Mutating a minibinder against an NADH dehydrogenase subunit

The target is the respiratory-chain NADH dehydrogenase 24 kDa subunit from Anaerococcus, or possibly one domain of it.

Target sequence: MKIQVCAGARCTMLGSDIIYNRLSDFVEEFNNRIYKGDLDVQEIELEIEMVTCNDVCKKNKKNSPVVIVDGKIFTNAKTQVIMEYILDKAFEENFK

Starting binder sequence: NSEEEKEEKKIKKLAEELKKEIEKAAKTKKMNIKDAFDLVIAAYKELKKFAKSLKADKVENKLIKKIMKKLFKIIFGKEEDDQ

Backbone model:
Amino acid sequence: MKIQVCAGARCTMLGSDIIYNRLSDFVEEFNNRIYKGDLDVQEIELEIEMVTCNDVCKKNKKNSPVVIVDGKIFTNAKTQVIMEYILDKAFEENFK
Amino acid sequence: NSEEEKEEKKIKKLAEELKKEIEKAAKTKKMNIKDAFDLVIAAYKELKKFAKSLKADKVENKLIKKIMKKLFKIIFGKEEDDQ
């Protein structure tokens, strides 16, 4: 699962750096707990990166900050919303 | 099948006790991401261990997913209030 945080000037002014830092801590901890076998979730490894600005945030300041998770675009992103989405996807893999 | 219903009730009872412990911990102190993971993983391990001892693996997965979402929402989701 790939998490992309917009590095555009507007998104950064609206806190995308803070979002990136918090999500990085979450990603590191999540991946660590999977490697240790503490979470019985299969085939989910989280990757996070800063990416160049998307036209979505340029068109409307209300869209900023932008976070993209496996191609799903989150406008006006909140770290809590992203973390809940990641966990929801992770626990789907336990029901088969 | 009366036995399966009893096992489900036991797992639900433990889950409710763990939920109450997590609610207490969240109320007492703000938790960082590491503390939140520690707390939820501890609850997950207890539920998993208990369900294994009852051989109720299928019930465990469905019930545990529901509980884990609730527990993470108690810790993380309340900060989502953007009004």

Nothing here is measured: every structure and every effect on binding is a computed prediction.

Round 1 makes Leu54Ile and Lys65Arg in the binder. Leu54 lies in a loop with no lasting target contact, and Lys65, on helix 3, rests against target Phe91 and Phe95. Predicted binding is flat against the starting design, which remains the incumbent. Ile54 stays out of contact, Arg65 lies on the same rings, and binder Lys73 now meets target Glu84. Both swaps conserve the side chain's character, which may be why so little changes.

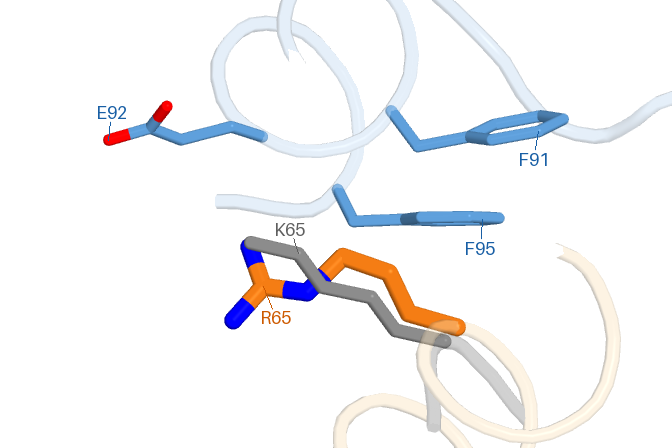
Lys65Arg beside target Phe91, Glu92 and Phe95, with the old side chain in gray, the new one in orange and target residues in blue. Dashes in these pictures mark polar contacts in a single prediction; the description keeps to bonds found in a majority of the models.

Round 2 tries Lys62Arg on helix 3, where the lysine leans on target Phe95. Once it is made, the binder is expected to grip about as tightly as the incumbent, which stays. Arg62 has no persistent contact with the target, so the lysine's contact probably contributes little.

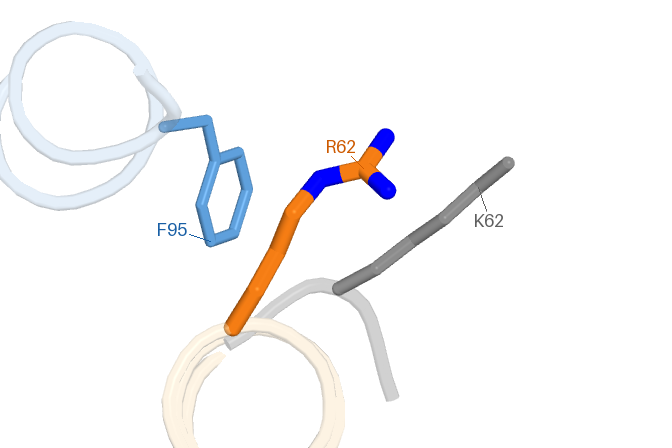
Lys62Arg near target Phe95.

Round 3 pairs Phe37Tyr with Phe76Tyr. Phe37, on helix 2, nestles among target Phe26, Glu29, Phe30 and Arg33, while Phe76, on helix 3, touches target Met83. Predicted binding worsens, and both mutations are dropped. The variant cannot be placed reliably on the target, so its contacts are unknown. Burying a hydroxyl without a hydrogen-bond partner is costly, and that could be the trouble at either position.

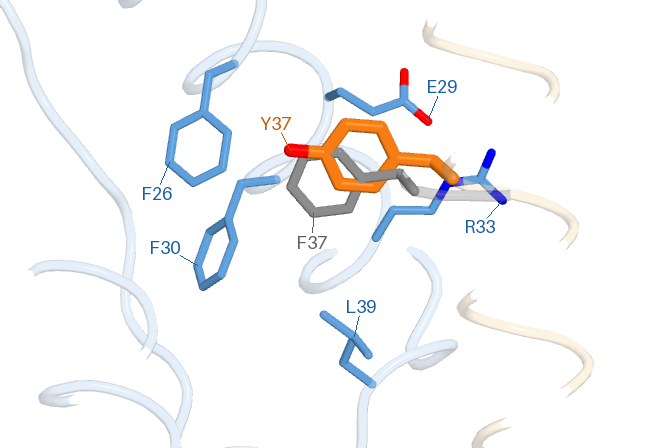
Phe37Tyr with target Phe26, Glu29, Phe30, Arg33 and Leu39.

Round 4 changes the binder by Asp38Tyr and Asn61Met. Asp38, on helix 2, forms a salt bridge with target Arg33, and Asn61, on helix 3, lies against target Phe95. What follows for modelled binding is impairment, so the incumbent stands. Again the complex has no dependable arrangement. Tyrosine cannot supply the aspartate's negative charge, a plausible cause, but the methionine may share the blame.

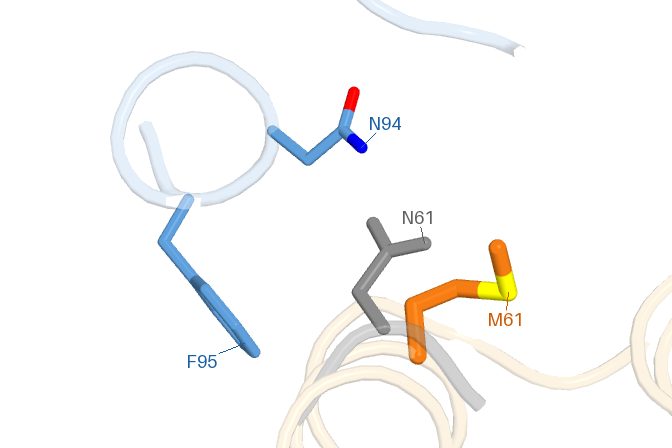
Asn61Met, laid onto the incumbent's pose, near target Asn94 and Phe95.

Round 5 tests Lys65His and Lys69Gln on helix 3. Lys65 covers target Phe91 and Phe95, and Lys69 forms a salt bridge with target Asp88. Computed binding is level with the incumbent, and neither is kept. His65 reaches only Phe91, Gln69 just grazes Asp88, and binder Lys73 picks up target Glu84. The salt bridge from position 69 seems dispensable, unless the new contact offsets its loss.

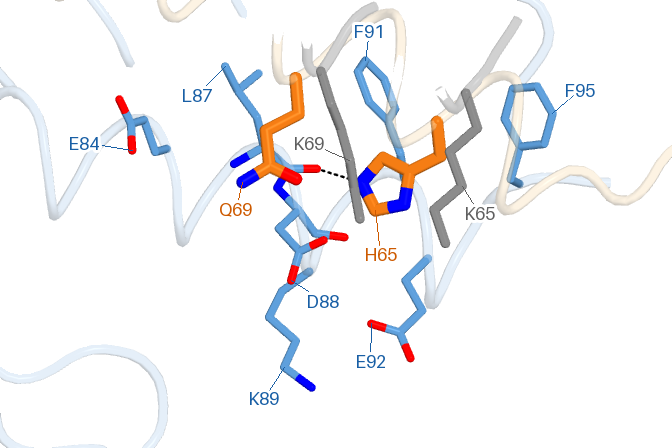
Lys65His and Lys69Gln with target Glu84, Asp88, Phe91 and Phe95.

Round 6 brings Ile33Leu and Lys34Ser to helix 2. Ile33 sits against target Asp25 and Phe26, and Lys34 against target Glu29. With both made, the binder is predicted to grip more tightly, and this variant becomes the incumbent. Leu33 keeps the same neighbors, while Ser34 hydrogen-bonds to target Arg33, with the backbone taking part. Further along, binder Val40 and Tyr44 reach target Phe91, Tyr44 also meets Phe95, and binder Lys45 loses its salt bridge to target Asp38. Helix 2 may be settling closer to the aromatic patch, though neither mutation can be credited alone.

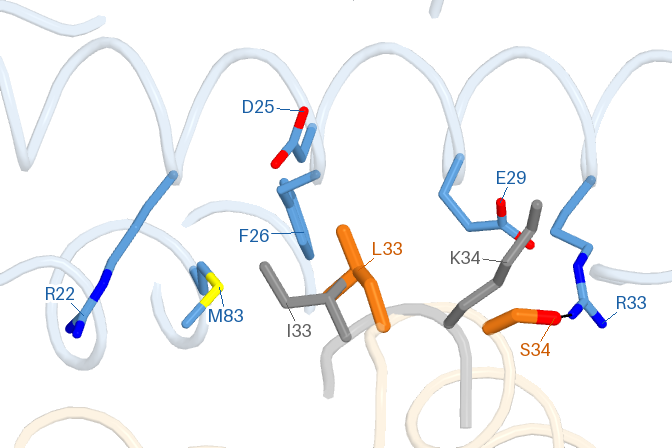
Ile33Leu and Lys34Ser with target Asp25, Phe26, Glu29 and Arg33.

Round 7 revisits that site with Ser34Gln, replacing the serine that bonds to target Arg33. Predicted binding improves, and Gln34 is carried forward. The backbone hydrogen bond to Arg33 survives, but the side-chain bond goes, as does the contact between binder Tyr44 and target Phe95. The contacts do not explain the gain. Glutamine favors a helix more than serine does, which might help.

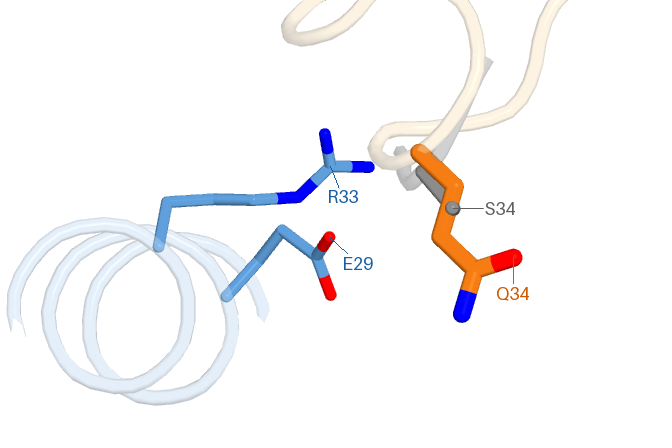
Ser34Gln beside target Glu29 and Arg33.

Round 8 applies Leu54Ile and Lys65Arg to the present incumbent, in which Leu54 is still out of contact and Lys65 touches only target Phe95. No net effect on binding is predicted, and the pair is set aside. Ile54 touches nothing consistently. Arg65 keeps Phe95 and adds a salt bridge to target Asp88, which appears insufficient to lift this variant.

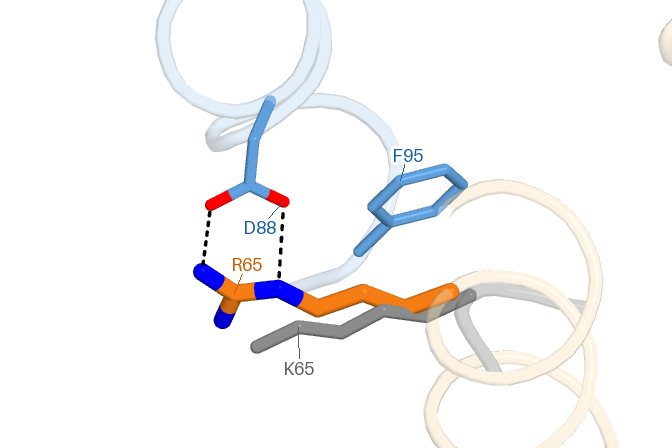
Lys65Arg with target Asp88 and Phe95.

Round 9 combines Lys48Met with Lys65Arg. Lys48, on helix 2, has no regular partner in the incumbent, and Lys65 rests on target Phe95. Computed binding goes up, and both join the incumbent. Met48 brushes Phe95, while Arg65 forms a salt bridge with target Asp88 and lies along Glu92 and Phe95. Binder Tyr44 gains target Asp40 and Phe95, although binder Phe37 leaves target Leu39 and binder Asn61 leaves target Lys96. Since Arg65 brings no gain alongside Ile54, the benefit may come from a less polar residue near Phe95, or from the two mutations together.

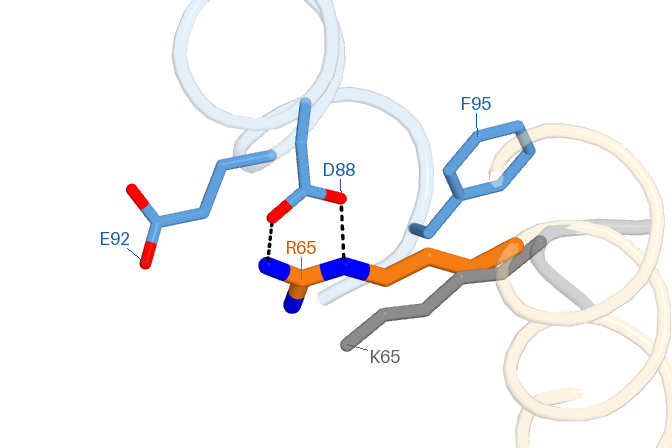
Lys65Arg with target Asp88, Glu92 and Phe95.

Round 10 makes Glu16Lys on helix 1, at a residue with no sustained target contact. With the charge reversed, the expected grip is about the same, and the incumbent is unchanged. Lys16 does not engage the target either, so charge here probably matters little.

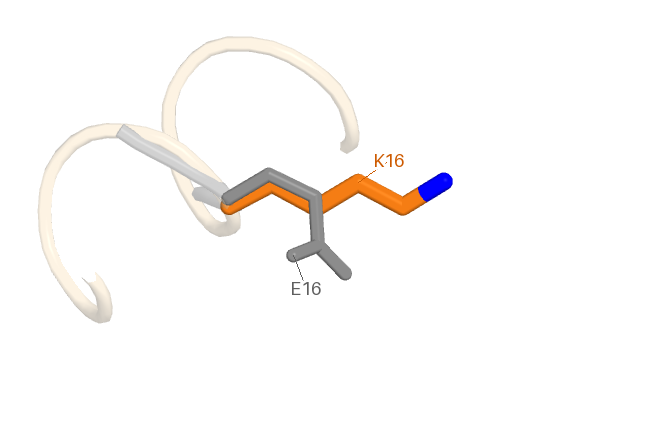
Glu16Lys, with no target residue near enough to draw.

Round 11 introduces Ala51Lys on helix 2 and Asp81Ala on helix 3. Neither original residue is in steady contact with the target. Modelled binding improves, and both mutations are retained. The new residues also stay clear, yet binder Phe37 regains target Leu39, binder Met68 meets target Phe91, and binder Lys73 forms a salt bridge with target Glu84. The effect looks indirect. Both mutations make the binder more positive, which could suit this acid-rich surface, but their shares cannot be separated.

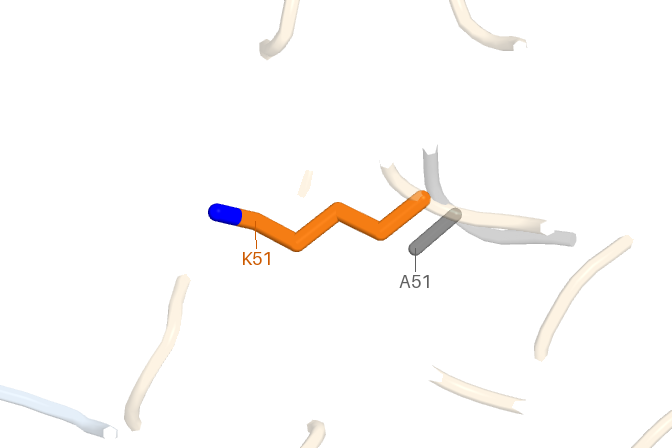
Ala51Lys, with no target residue within drawing range.

Round 12 changes helix 3 by Asn61Leu and Arg65Lys. Asn61 touches target Phe95 and hydrogen-bonds to the backbone of target Lys96. Arg65 forms salt bridges with target Asp88 and Glu92 and lies on Phe95. The predicted result is impaired binding, and the pair is discarded. Leu61 only skims Phe95 and Lys96, and Lys65 keeps just Phe95. Binder Lys69 takes over a bridge to Asp88, and binder Phe37 slips off target Leu39. Leucine's side chain cannot hydrogen-bond, and lysine spans neighboring carboxylates less readily than arginine, so either loss could be responsible.

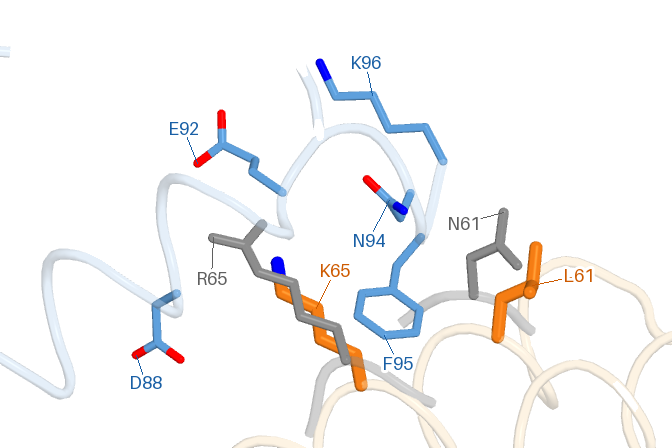
Arg65Lys and Asn61Leu with target Asp88, Glu92, Phe95 and Lys96.

Round 13 tests Phe76Met alone. In the incumbent, the Phe76 ring fits against target Phe26, Met83 and Leu87. Predicted binding is sharply down, so the phenylalanine stays. Met76 reaches only Phe26, and binder Phe37 again loses target Leu39. Methionine is hydrophobic too, but its thin, flexible chain probably cannot fill a site that suits a broad, rigid ring.

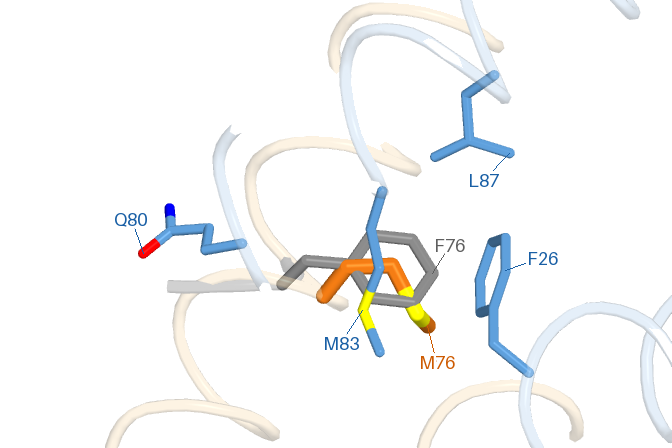
Phe76Met among target Phe26, Gln80, Met83 and Leu87.

Round 14 tries Asn61Lys, at the asparagine that touches target Phe95 and bonds to the backbone of target Lys96. Once it is made, the binder should, by prediction, hold on about as tightly as the incumbent, which is kept. Lys61 preserves both interactions and also lies against Lys96, while the contact of binder Phe37 with target Leu39 lapses. A hydrogen-bond donor may be what position 61 needs, since the methionine and leucine variants both fare worse, though each carries a second mutation.

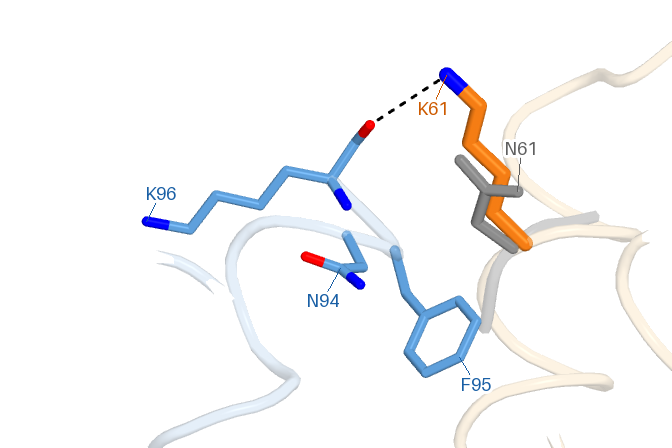
Asn61Lys near target Asn94, Phe95 and Lys96.

Round 15 makes Gln34Ser and Tyr44Gly on helix 2. Gln34 touches target Glu29 and has a backbone hydrogen bond with target Arg33. Tyr44 spreads over target Asp40, Phe91 and Phe95 and hydrogen-bonds to Asn94. Computed binding holds, and neither mutation is adopted. Ser34 restores its side-chain bond to Arg33, and Gly44 makes only glancing contact with Phe91. Binder Val40, Leu47 and Met48 now reach target Leu87, Phe95 and Asn94 respectively, while binder Phe37 loses target Leu39. Neighbors may be compensating for the missing ring.

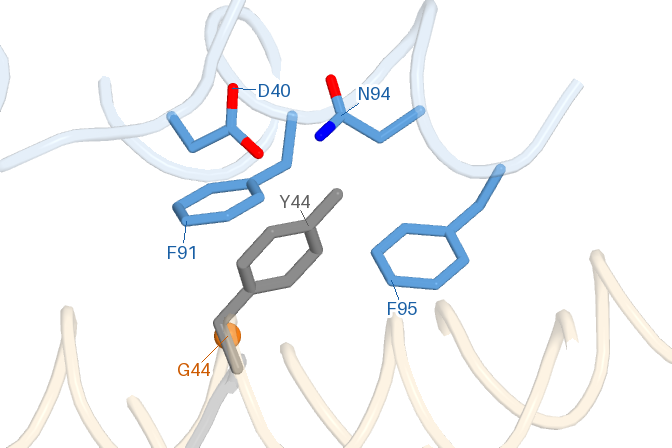
Tyr44Gly with target Asp40, Phe91, Asn94 and Phe95.

Round 16 alters helix 3 by Met68Ala and Phe72His. Met68 lies across target Phe91 and Phe95, and Phe72 across target Leu87 and Phe91. Severe impairment of binding is predicted, and the incumbent stands. Ala68 keeps only Phe95, while His72 retains both neighbors. Binder Lys73 loses its bridge to target Glu84, and new hydrogen bonds from binder Tyr44 and Lys51 to the target backbone bring no rescue. Removing nonpolar bulk and setting a polar ring against a hydrophobic surface are both likely costs, in unknown proportion.

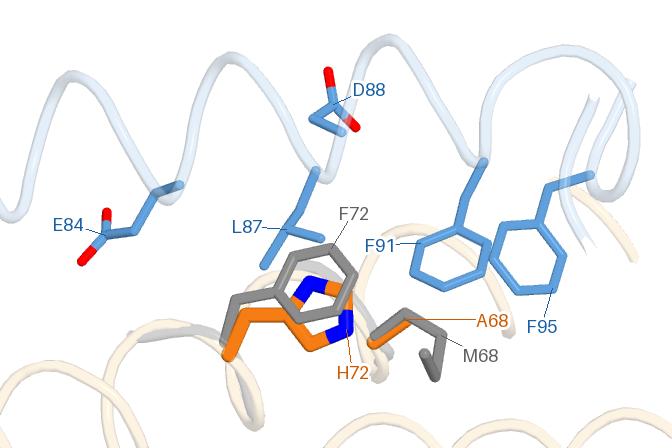
Phe72His and Met68Ala with target Leu87, Phe91 and Phe95.

Round 17 tests Lys69Met and Glu79Tyr on helix 3. Lys69 rests against target Asp88, and Glu79 forms a salt bridge with target Arg22. Predicted binding is flat, and the incumbent remains. Met69 lies along target Glu84, Leu87 and Asp88, while Tyr79 merely brushes target Met83. Binder Leu33 and Tyr44 gain contacts, Phe37 and Val40 lose some, and Lys73 gives up its bridge to target Glu84. Added packing may roughly balance the lost charge pairs.

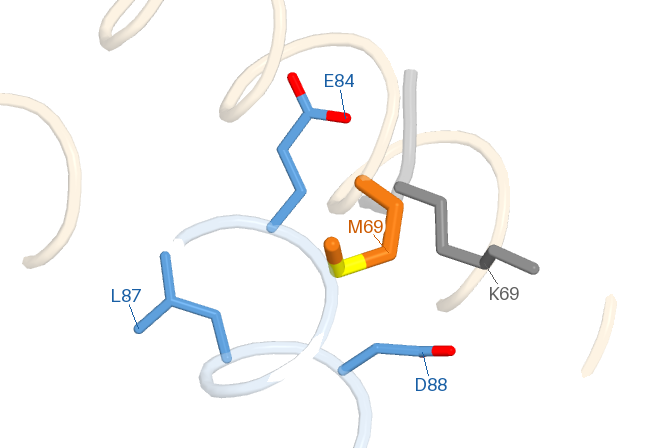
Lys69Met beside target Glu84, Leu87 and Asp88.

The best design overall is the incumbent from round 11, carrying Ile33Leu, Lys34Gln, Lys48Met, Ala51Lys, Lys65Arg and Asp81Ala. It is predicted to bind far better than the starting design, and its interface is modelled with confidence.

Final binder sequence: NSEEEKEEKKIKKLAEELKKEIEKAAKTKKMNLQDAFDLVIAAYKELMKFKKSLKADKVENKLIRKIMKKLFKIIFGKEEADQ

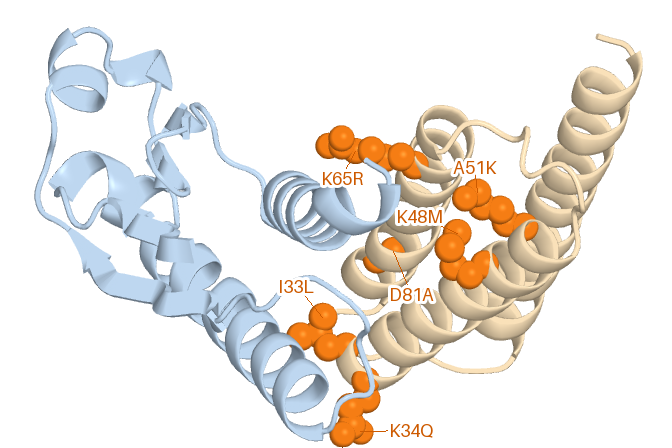
The final complex, with the target in pale blue, the binder in pale orange and side chains that differ from the start as orange spheres.

Against this target, the predictions favor large nonpolar side chains on binder helices 2 and 3. The clearest case is binder Phe76, against target Phe26, Met83 and Leu87. Binder Met68 and Phe72 cover the stretch from target Leu87 to Phe95, and binder Leu33 and Phe37 cover the area around target Phe26, although those residues are only tested in pairs.

Around this core, the predictions favor matching polar groups: binder Asp38 facing target Arg33, binder Arg65 between target Asp88 and Glu92, and a donor such as asparagine or lysine at binder position 61 for the backbone of target Lys96. Glutamine is preferred to serine at binder position 34 when that is the only change. Met48, Lys51 and Ala81 arrive in improving pairs, with individual roles unresolved. Binder positions 16, 44, 54, 62, 69 and 79 appear more tolerant.

The changes that the predictions disfavor are those that shrink the hydrophobic core or make it more polar, and those that together strip charge pairs and hydrogen bonds from binder positions 38, 61 and 65.